# Side-chain requirements of a minibinder against a Lentisphaerota acylphosphatase

A protein surface that mixes charged groups, aromatic rings and exposed backbone poses a chemical problem: a partner must cover the nonpolar atoms while compensating the polar ones for the water they lose. The site studied here, on an acylphosphatase from Lentisphaerota, was such a surface. All structures and binding outcomes below were computed by a predictive model, and none was measured.

Target sequence: MRKDNISFWGDKNMEVAYKVTIRGRVTGVGFRYSALDKAGEFKTIRGYVRNADYGEVEAWVQGDRKEVDMMLEWLKAGPCMARVDHFSFVEEKRDPSMTSFDII

Starting binder sequence: MSEEKKAELRRFLDELLEDVERSVPPSERPSFDLYQQDAHEDLVMEMEHHHGDPDSLSSEELREFAESFVERNRPFIEHMLRKFAERDRRRRQ

Computed backbone of the complex, before any changes:
């Protein structure tokens, strides 16, 4: 028995991708490792997180729309030791080479 | 910062993290190794950001910097180690 409907099937399975910029007190607070741990709670989240500069983290967040929205909400708050002063993201084309979520 | 000073700073960090690890239940070494690698980068970035001439610092000053870093992050590190130990117990089921 179908619980989804045919008009929404493609939309529910469509993946999105965002490149995220995070600035603030985000160096030396376990930000990247916390992001890796959080991403592992999801089934579809792929991408990366890296230090772009002191006080700046860049992430690629790709996956199911619902999971991506939850991951972005987490990144906006950050781990308890972090203070996120600026949070922005730009939609990108899905990158099929992203097969895991990694610290780089 | 010179590669020698980076290595010395990282060595102090690793010694201090080993002490923290012994204070909590064991965890999977590969998962903690990823945190250690992540922390190495952050520690060096913080040193270079806060000191105009980190190569002039003595071994004791480098140790003190690493100690401060670990102490600021101790609750997070201890939480993470307990989380890994819990995962290891479940996987042995």

The 93-residue binder met the target through its second and third helices. Each variant was made from the best design so far.

## 1. S31N and L34H

Binder Ser31 and Leu34, in helix 2, grazed target Tyr33, and the leucine also brushed target Leu36. With S31N and L34H, predicted binding improved, and both were kept. His34 rested against both target residues, Asn31 made no lasting contact, and binder Asp38 gained a hydrogen bond to the backbone of target Tyr33. Closer seating of the helix may explain the gain.

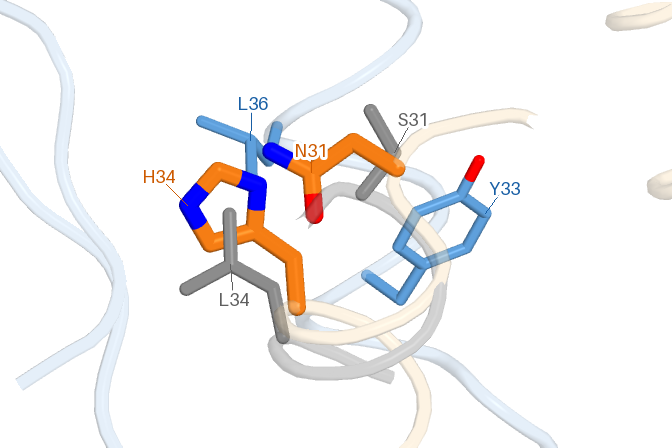
L34H and S31N beside target Tyr33 and Leu36, with old side chains in gray, new ones in orange and target residues in blue. Each close-up shows one of several predicted models, with close polar atoms joined by dashes; the text goes by what most predictions agree on, which may be fewer bonds.

## 2. N73F and R87K

In helix 3, binder Asn73 hydrogen-bonded to the backbone of target Gly28, and Arg87 formed a salt bridge with target Asp37. N73F with R87K was predicted to be strongly unfavorable. Lys87 preserved the bridge, whereas Phe73 merely lay against the glycine. Losing the backbone hydrogen bond was a plausible cause, although the mutations were not tested separately.

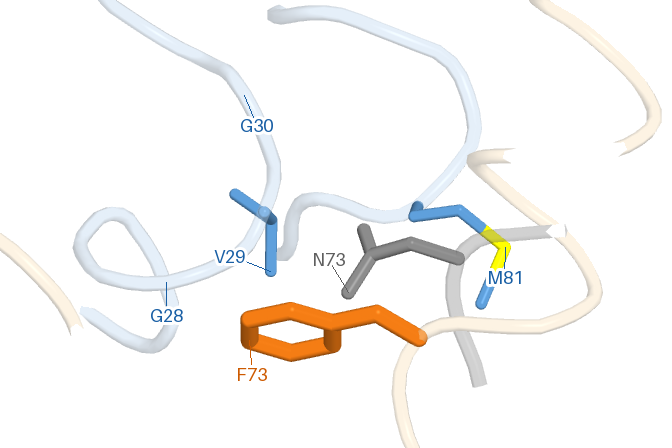
N73F beside target Gly28, Val29, Gly30 and Met81.

## 3. D42E and K83E

D42E lengthened binder Asp42, in helix 2, which touched target Thr27, paired with target Arg32 and hydrogen-bonded to target Asn51 and the Gly28 backbone. K83E reversed a helix 3 charge paired with target Asp37. In prediction, the variant fell far behind the best design so far. No reliable binding arrangement emerged; the longer acid may have fitted poorly, and Glu83 may have repelled the target aspartate.

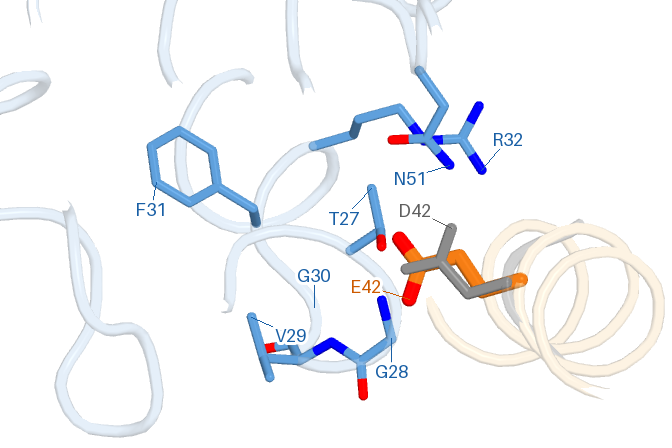
D42E among target residues Thr27 to Arg32 and Asn51.

## 4. D42W and E46L

D42W replaced the same aspartate, while E46L replaced a glutamate one turn along that skimmed target Thr27, Gly28 and Tyr54. The pair appeared highly detrimental to modelled binding. The binder could not be placed with confidence, perhaps because a bulky, uncharged indole could not reproduce the aspartate's polar network.

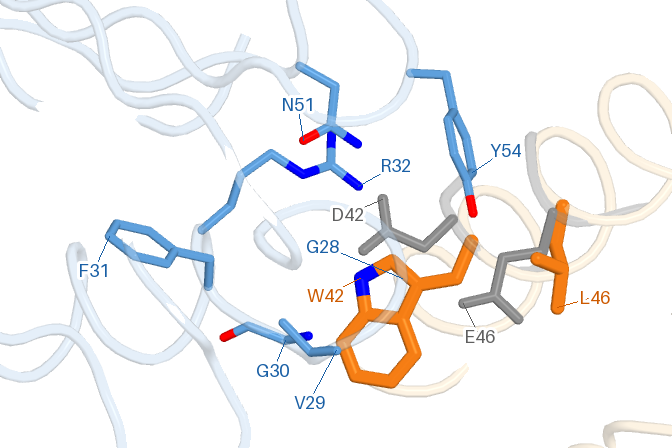
D42W and E46L near target Gly28, Arg32, Asn51 and Tyr54.

## 5. Q37Y and H49M

Along helix 2, binder Gln37 lay against target Ile103, and His49 against target Tyr54. With Q37Y and H49M, predicted binding suffered severely. The complex was too uncertain for its contacts to explain why.

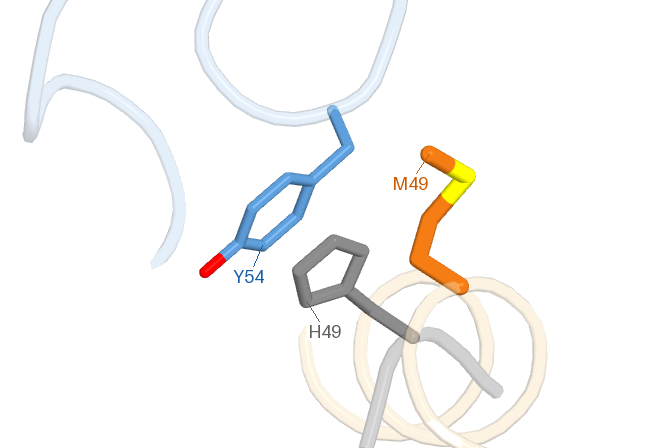
H49M beside target Tyr54.

## 6. D42S and M45N

D42S shortened and neutralized the binder aspartate facing target Arg32, and M45N replaced a helix 2 methionine lying across target Asn51, Asp53 and Tyr54. The computed effect was very unfavorable. No dependable complex was obtained, possibly because a salt bridge and a broad packing surface were removed together.

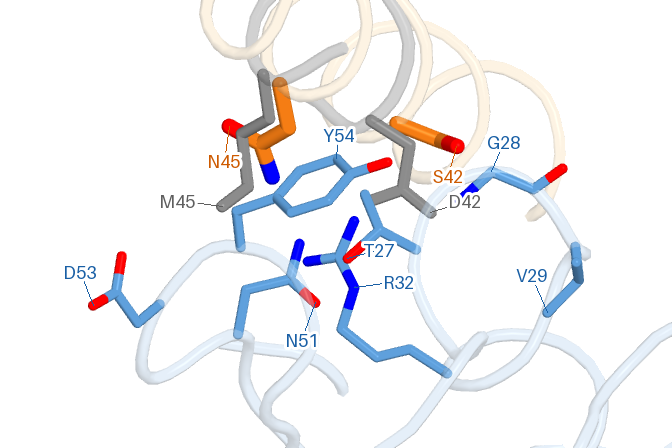
D42S and M45N, laid onto the earlier design's pose, near target Gly28, Arg32, Asn51, Asp53 and Tyr54.

## 7. H50F and F84Y

Binder His50, in helix 2, hydrogen-bonded to target Tyr54, while Phe84, in helix 3, contacted target Tyr33. The variant carrying H50F and F84Y was predicted to outperform the best design so far, and replaced it. Phe50 traded the hydrogen bond for packing against the same tyrosine, and Tyr84 kept its ring contact while adding a hydrogen bond to target Tyr33. Either could have helped, since tyrosine offers a partner both a nonpolar face and a hydroxyl.

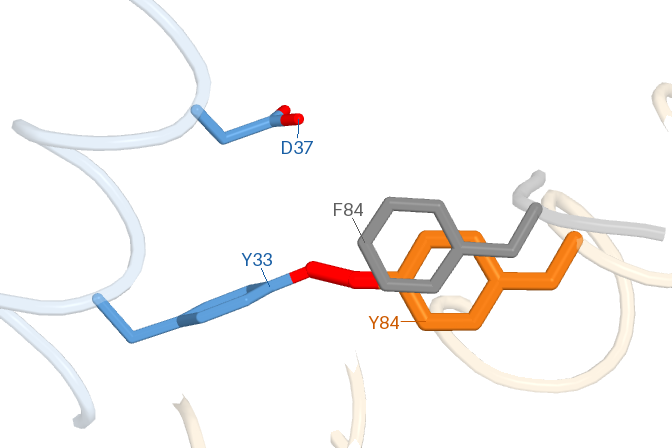
F84Y beside target Tyr33 and Asp37.

## 8. D33A and F76L

Binder Asp33, in helix 2, had no persistent target contact, and Phe76, in helix 3, touched target Tyr33. D33A and F76L seemed favorable to modelled binding and were carried forward. Ala33 remained out of contact, while binder Leu76 and Pro75 settled against target Met81. Binder Met45 reached target Thr27, although binder Glu41 lost target Asn51. The gain could reflect the new nonpolar packing, alanine's preference for helices, or both.

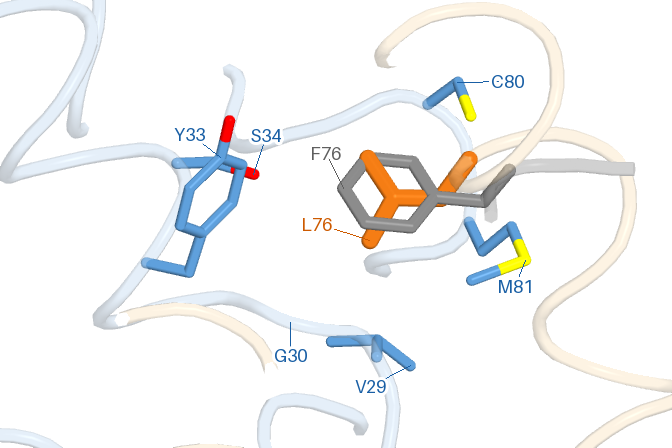
F76L near target Gly30, Tyr33, Cys80 and Met81.

## 9. N73P and R87F

Binder Asn73 now touched target Met81 besides bonding to target Gly28, and Arg87 still paired with target Asp37. Under N73P and R87F, predicted binding deteriorated sharply. Pro73 contacted target Val29, Phe87 found no stable partner, and binder Asp38 lost part of its hold. Both original polar interactions disappeared, and proline may also have disturbed helix 3.

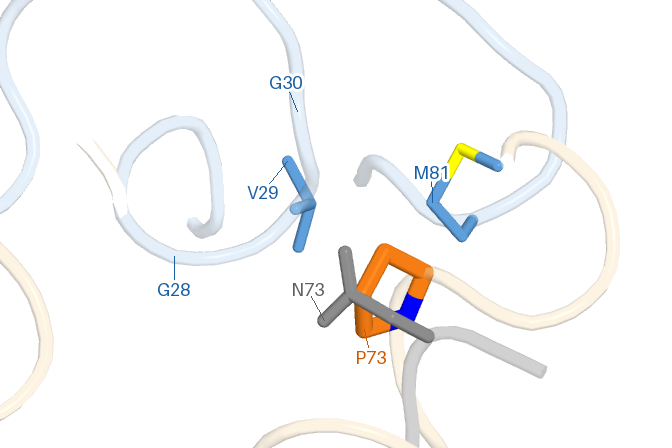
N73P beside target Gly28, Val29, Gly30 and Met81.

## 10. E41K and K83P

Binder Glu41, in helix 2, paired with target Arg32, while Lys83 bridged target Asp37 and the target's own Glu41. E41K with K83P was computed to be highly unfavorable. The binder's position became uncertain. Lysine facing arginine would be expected to repel, and proline would remove the salt bridges while straining the helix.

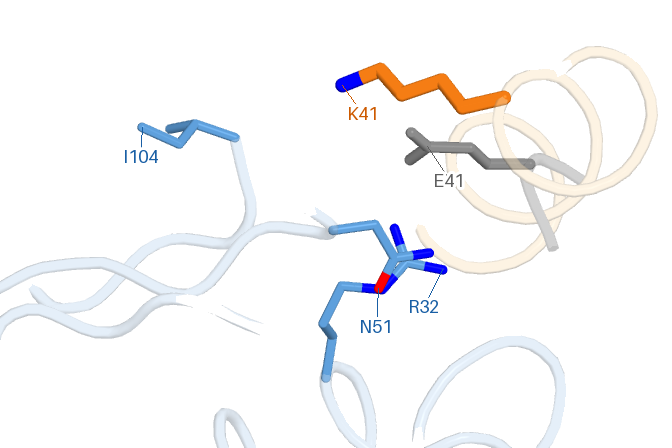
E41K near target Arg32, Asn51 and Ile104.

## 11. E41L and D42Q

E41L and D42Q neutralized two adjacent binder acids that both paired with target Arg32. This variant's predicted binding stood far below that of the best design so far. No trustworthy arrangement was found, consistent with a need for negative charge around the arginine, although the changed shapes could also have mattered.

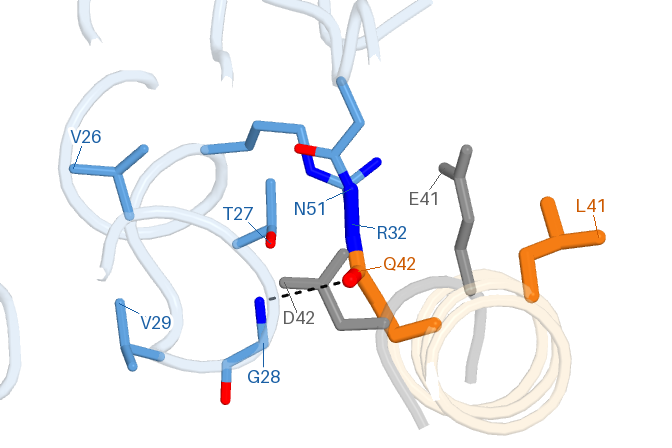
D42Q and E41L near target Thr27, Gly28, Arg32 and Asn51.

## 12. Y35H and M80H

Binder Tyr35 and Met80 pressed against target Tyr33 from helices 2 and 3, respectively. Introducing Y35H and M80H appeared very damaging to computed binding. The model gave no convincing placement; two polar imidazoles may have covered the target ring less effectively.

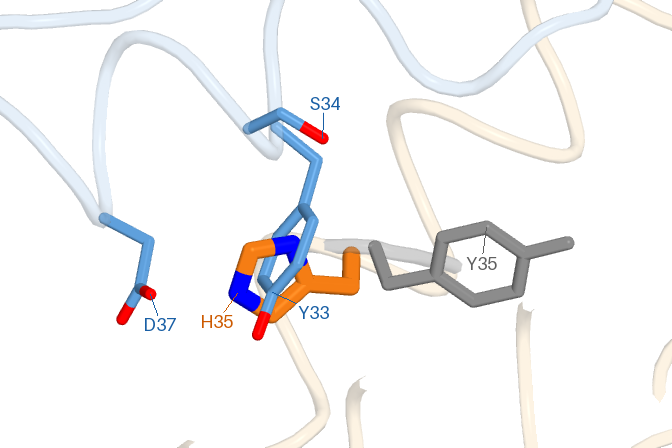
Y35H, laid onto the earlier design's pose, near target Tyr33, Ser34 and Asp37.

## 13. F50L and M80I

Binder Phe50 lay against target Tyr54, and Met80 against target Tyr33. With F50L and M80I, predicted binding suffered greatly. Ile80 retained its contact, but Leu50 did not, and binder Pro75 and Leu76 left target Met81. Hydrophobicity alone was apparently insufficient: leucine may have lacked reach, and branched isoleucine may have shifted helix 3.

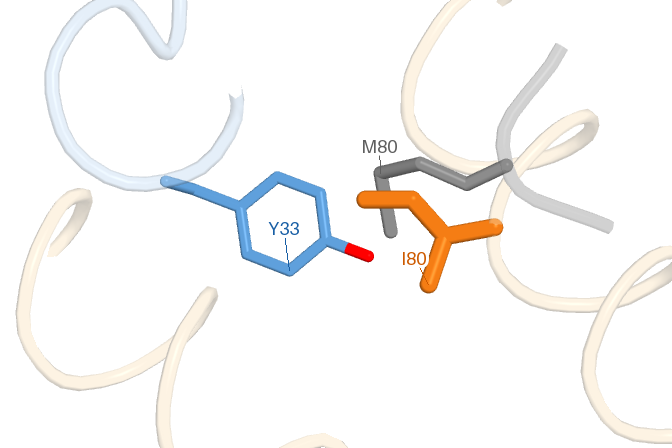
M80I beside target Tyr33.

## 14. N73V and M80F

N73V removed the binder amide bonded to target Gly28, and M80F enlarged the side chain on target Tyr33. The predicted effect was strongly unfavorable. Val73 only grazed target Gly28 and Met81, while Phe80 spread over target Tyr33, Ser34 and Asp37. Binder Arg72 picked up a hydrogen bond to the glycine backbone, but binder Asp38 lost one to the target Arg32 backbone, suggesting that the new contacts came with poorer seating.

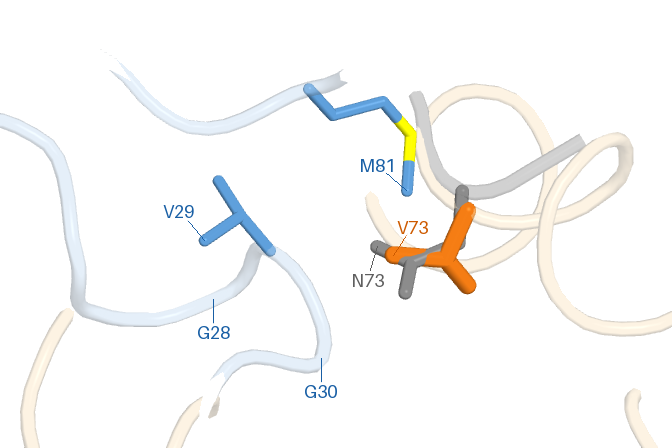
N73V beside target Gly28, Val29, Gly30 and Met81.

## 15. Y84N and R87H

Late in helix 3, binder Tyr84 packed against and hydrogen-bonded to target Tyr33, and Arg87 paired with target Asp37. The variant with Y84N and R87H was predicted to trail the best design so far by a wide margin. Neither replacement held a contact, probably because both were too short.

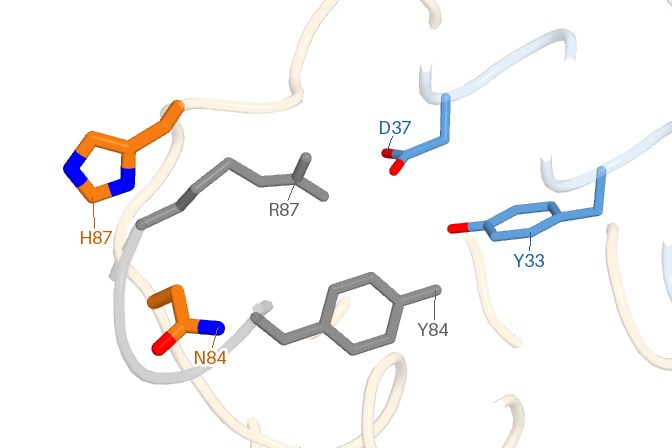
Y84N and R87H near target Tyr33 and Asp37.

## 16. E41Q and K83E

E41Q neutralized a binder partner of target Arg32, and K83E reversed the charge facing target Asp37 and Glu41. Together they seemed very unfavorable to modelled binding. Gln41 hydrogen-bonded to the arginine without a salt bridge, and Glu83 had no lasting partner. Lost charge complementarity at either position was a likely cause.

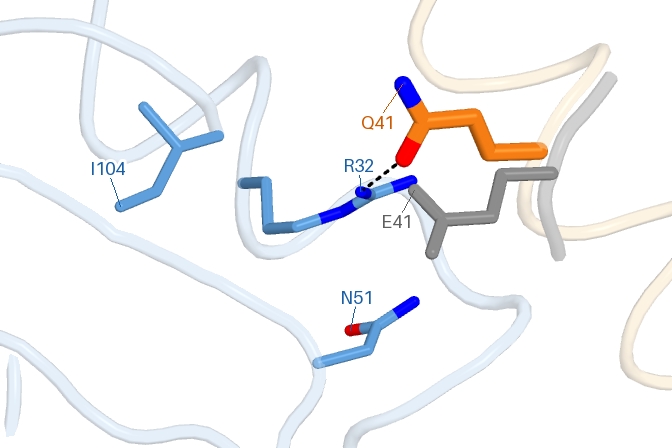
E41Q near target Arg32, Asn51 and Ile104.

## 17. R29F and N31R

Early in helix 2, binder Arg29 made no regular target contact, and Asn31 brushed target Tyr33. With R29F and N31R, predicted binding declined. Phe29 stayed off the target, Arg31 gained a salt bridge to target Asp37, and binder Leu76 lost target Met81. The bridge may have added little because binder Lys83 and Arg87 already engaged that aspartate.

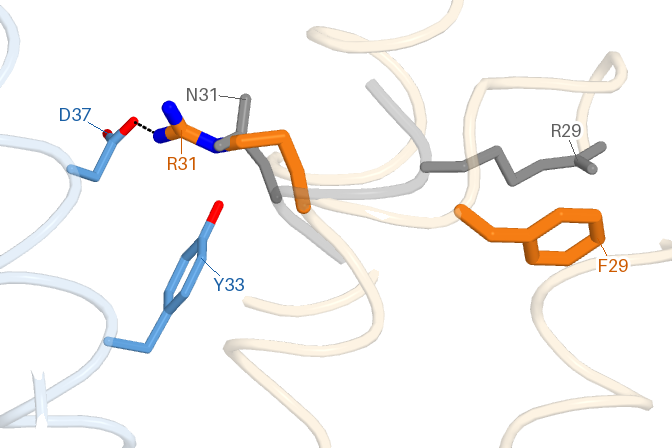
N31R and R29F, shown with target Tyr33 and Asp37.

## 18. M45R and H49Y

In helix 2, binder Met45 spanned target Thr27, Asn51, Asp53 and Tyr54, and His49 touched the same tyrosine. M45R with H49Y was computed to be highly unfavorable. The binding geometry was unresolved, so crowding by the larger side chains remained only a conjecture.

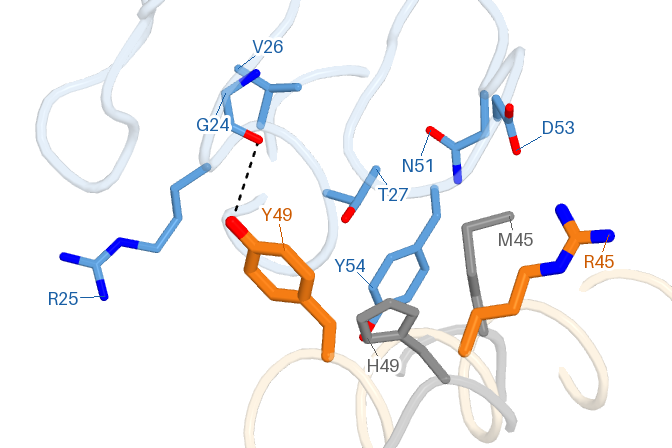
M45R and H49Y near target Arg25, Thr27, Asn51, Asp53 and Tyr54.

## The final design and the preferences of the site

Variant 8 was the best overall. It carried S31N, L34H, H50F, F84Y, D33A and F76L, had a confidently modelled interface, and was predicted to bind far better than the starting design.

Final binder sequence: MSEEKKAELRRFLDELLEDVERSVPPSERPNFAHYQQDAHEDLVMEMEHFHGDPDSLSSEELREFAESFVERNRPLIEHMLRKYAERDRRRRQ

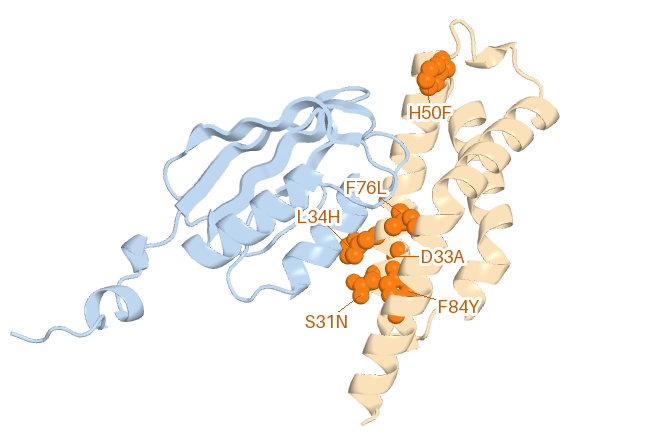
The final complex, with the target in pale blue, the binder in pale orange and side chains that differ from the start as orange spheres.

The predictions favored binder acids Asp38, Glu41 and Asp42 around target Arg32, with Asp42 and Asn73 hydrogen-bonding to the target Gly28 backbone. Opposite target Asp37, they favored the long, basic side chains of Lys83 and Arg87. The preferred packing placed binder Tyr35, Met80 and Tyr84 around target Tyr33, and binder Met45, His49 and Phe50 against target Tyr54. Binder His34 covered target Leu36, while Pro75 and Leu76 covered target Met81.

Because mutations came in pairs, these individual preferences remained inferences. The predictions argued against neutralizing or reversing the paired charges, resizing binder Asp42, replacing Asn73 with a nonpolar residue, adding prolines to helix 3, and shortening or reshaping the final side chains that met the two target tyrosines.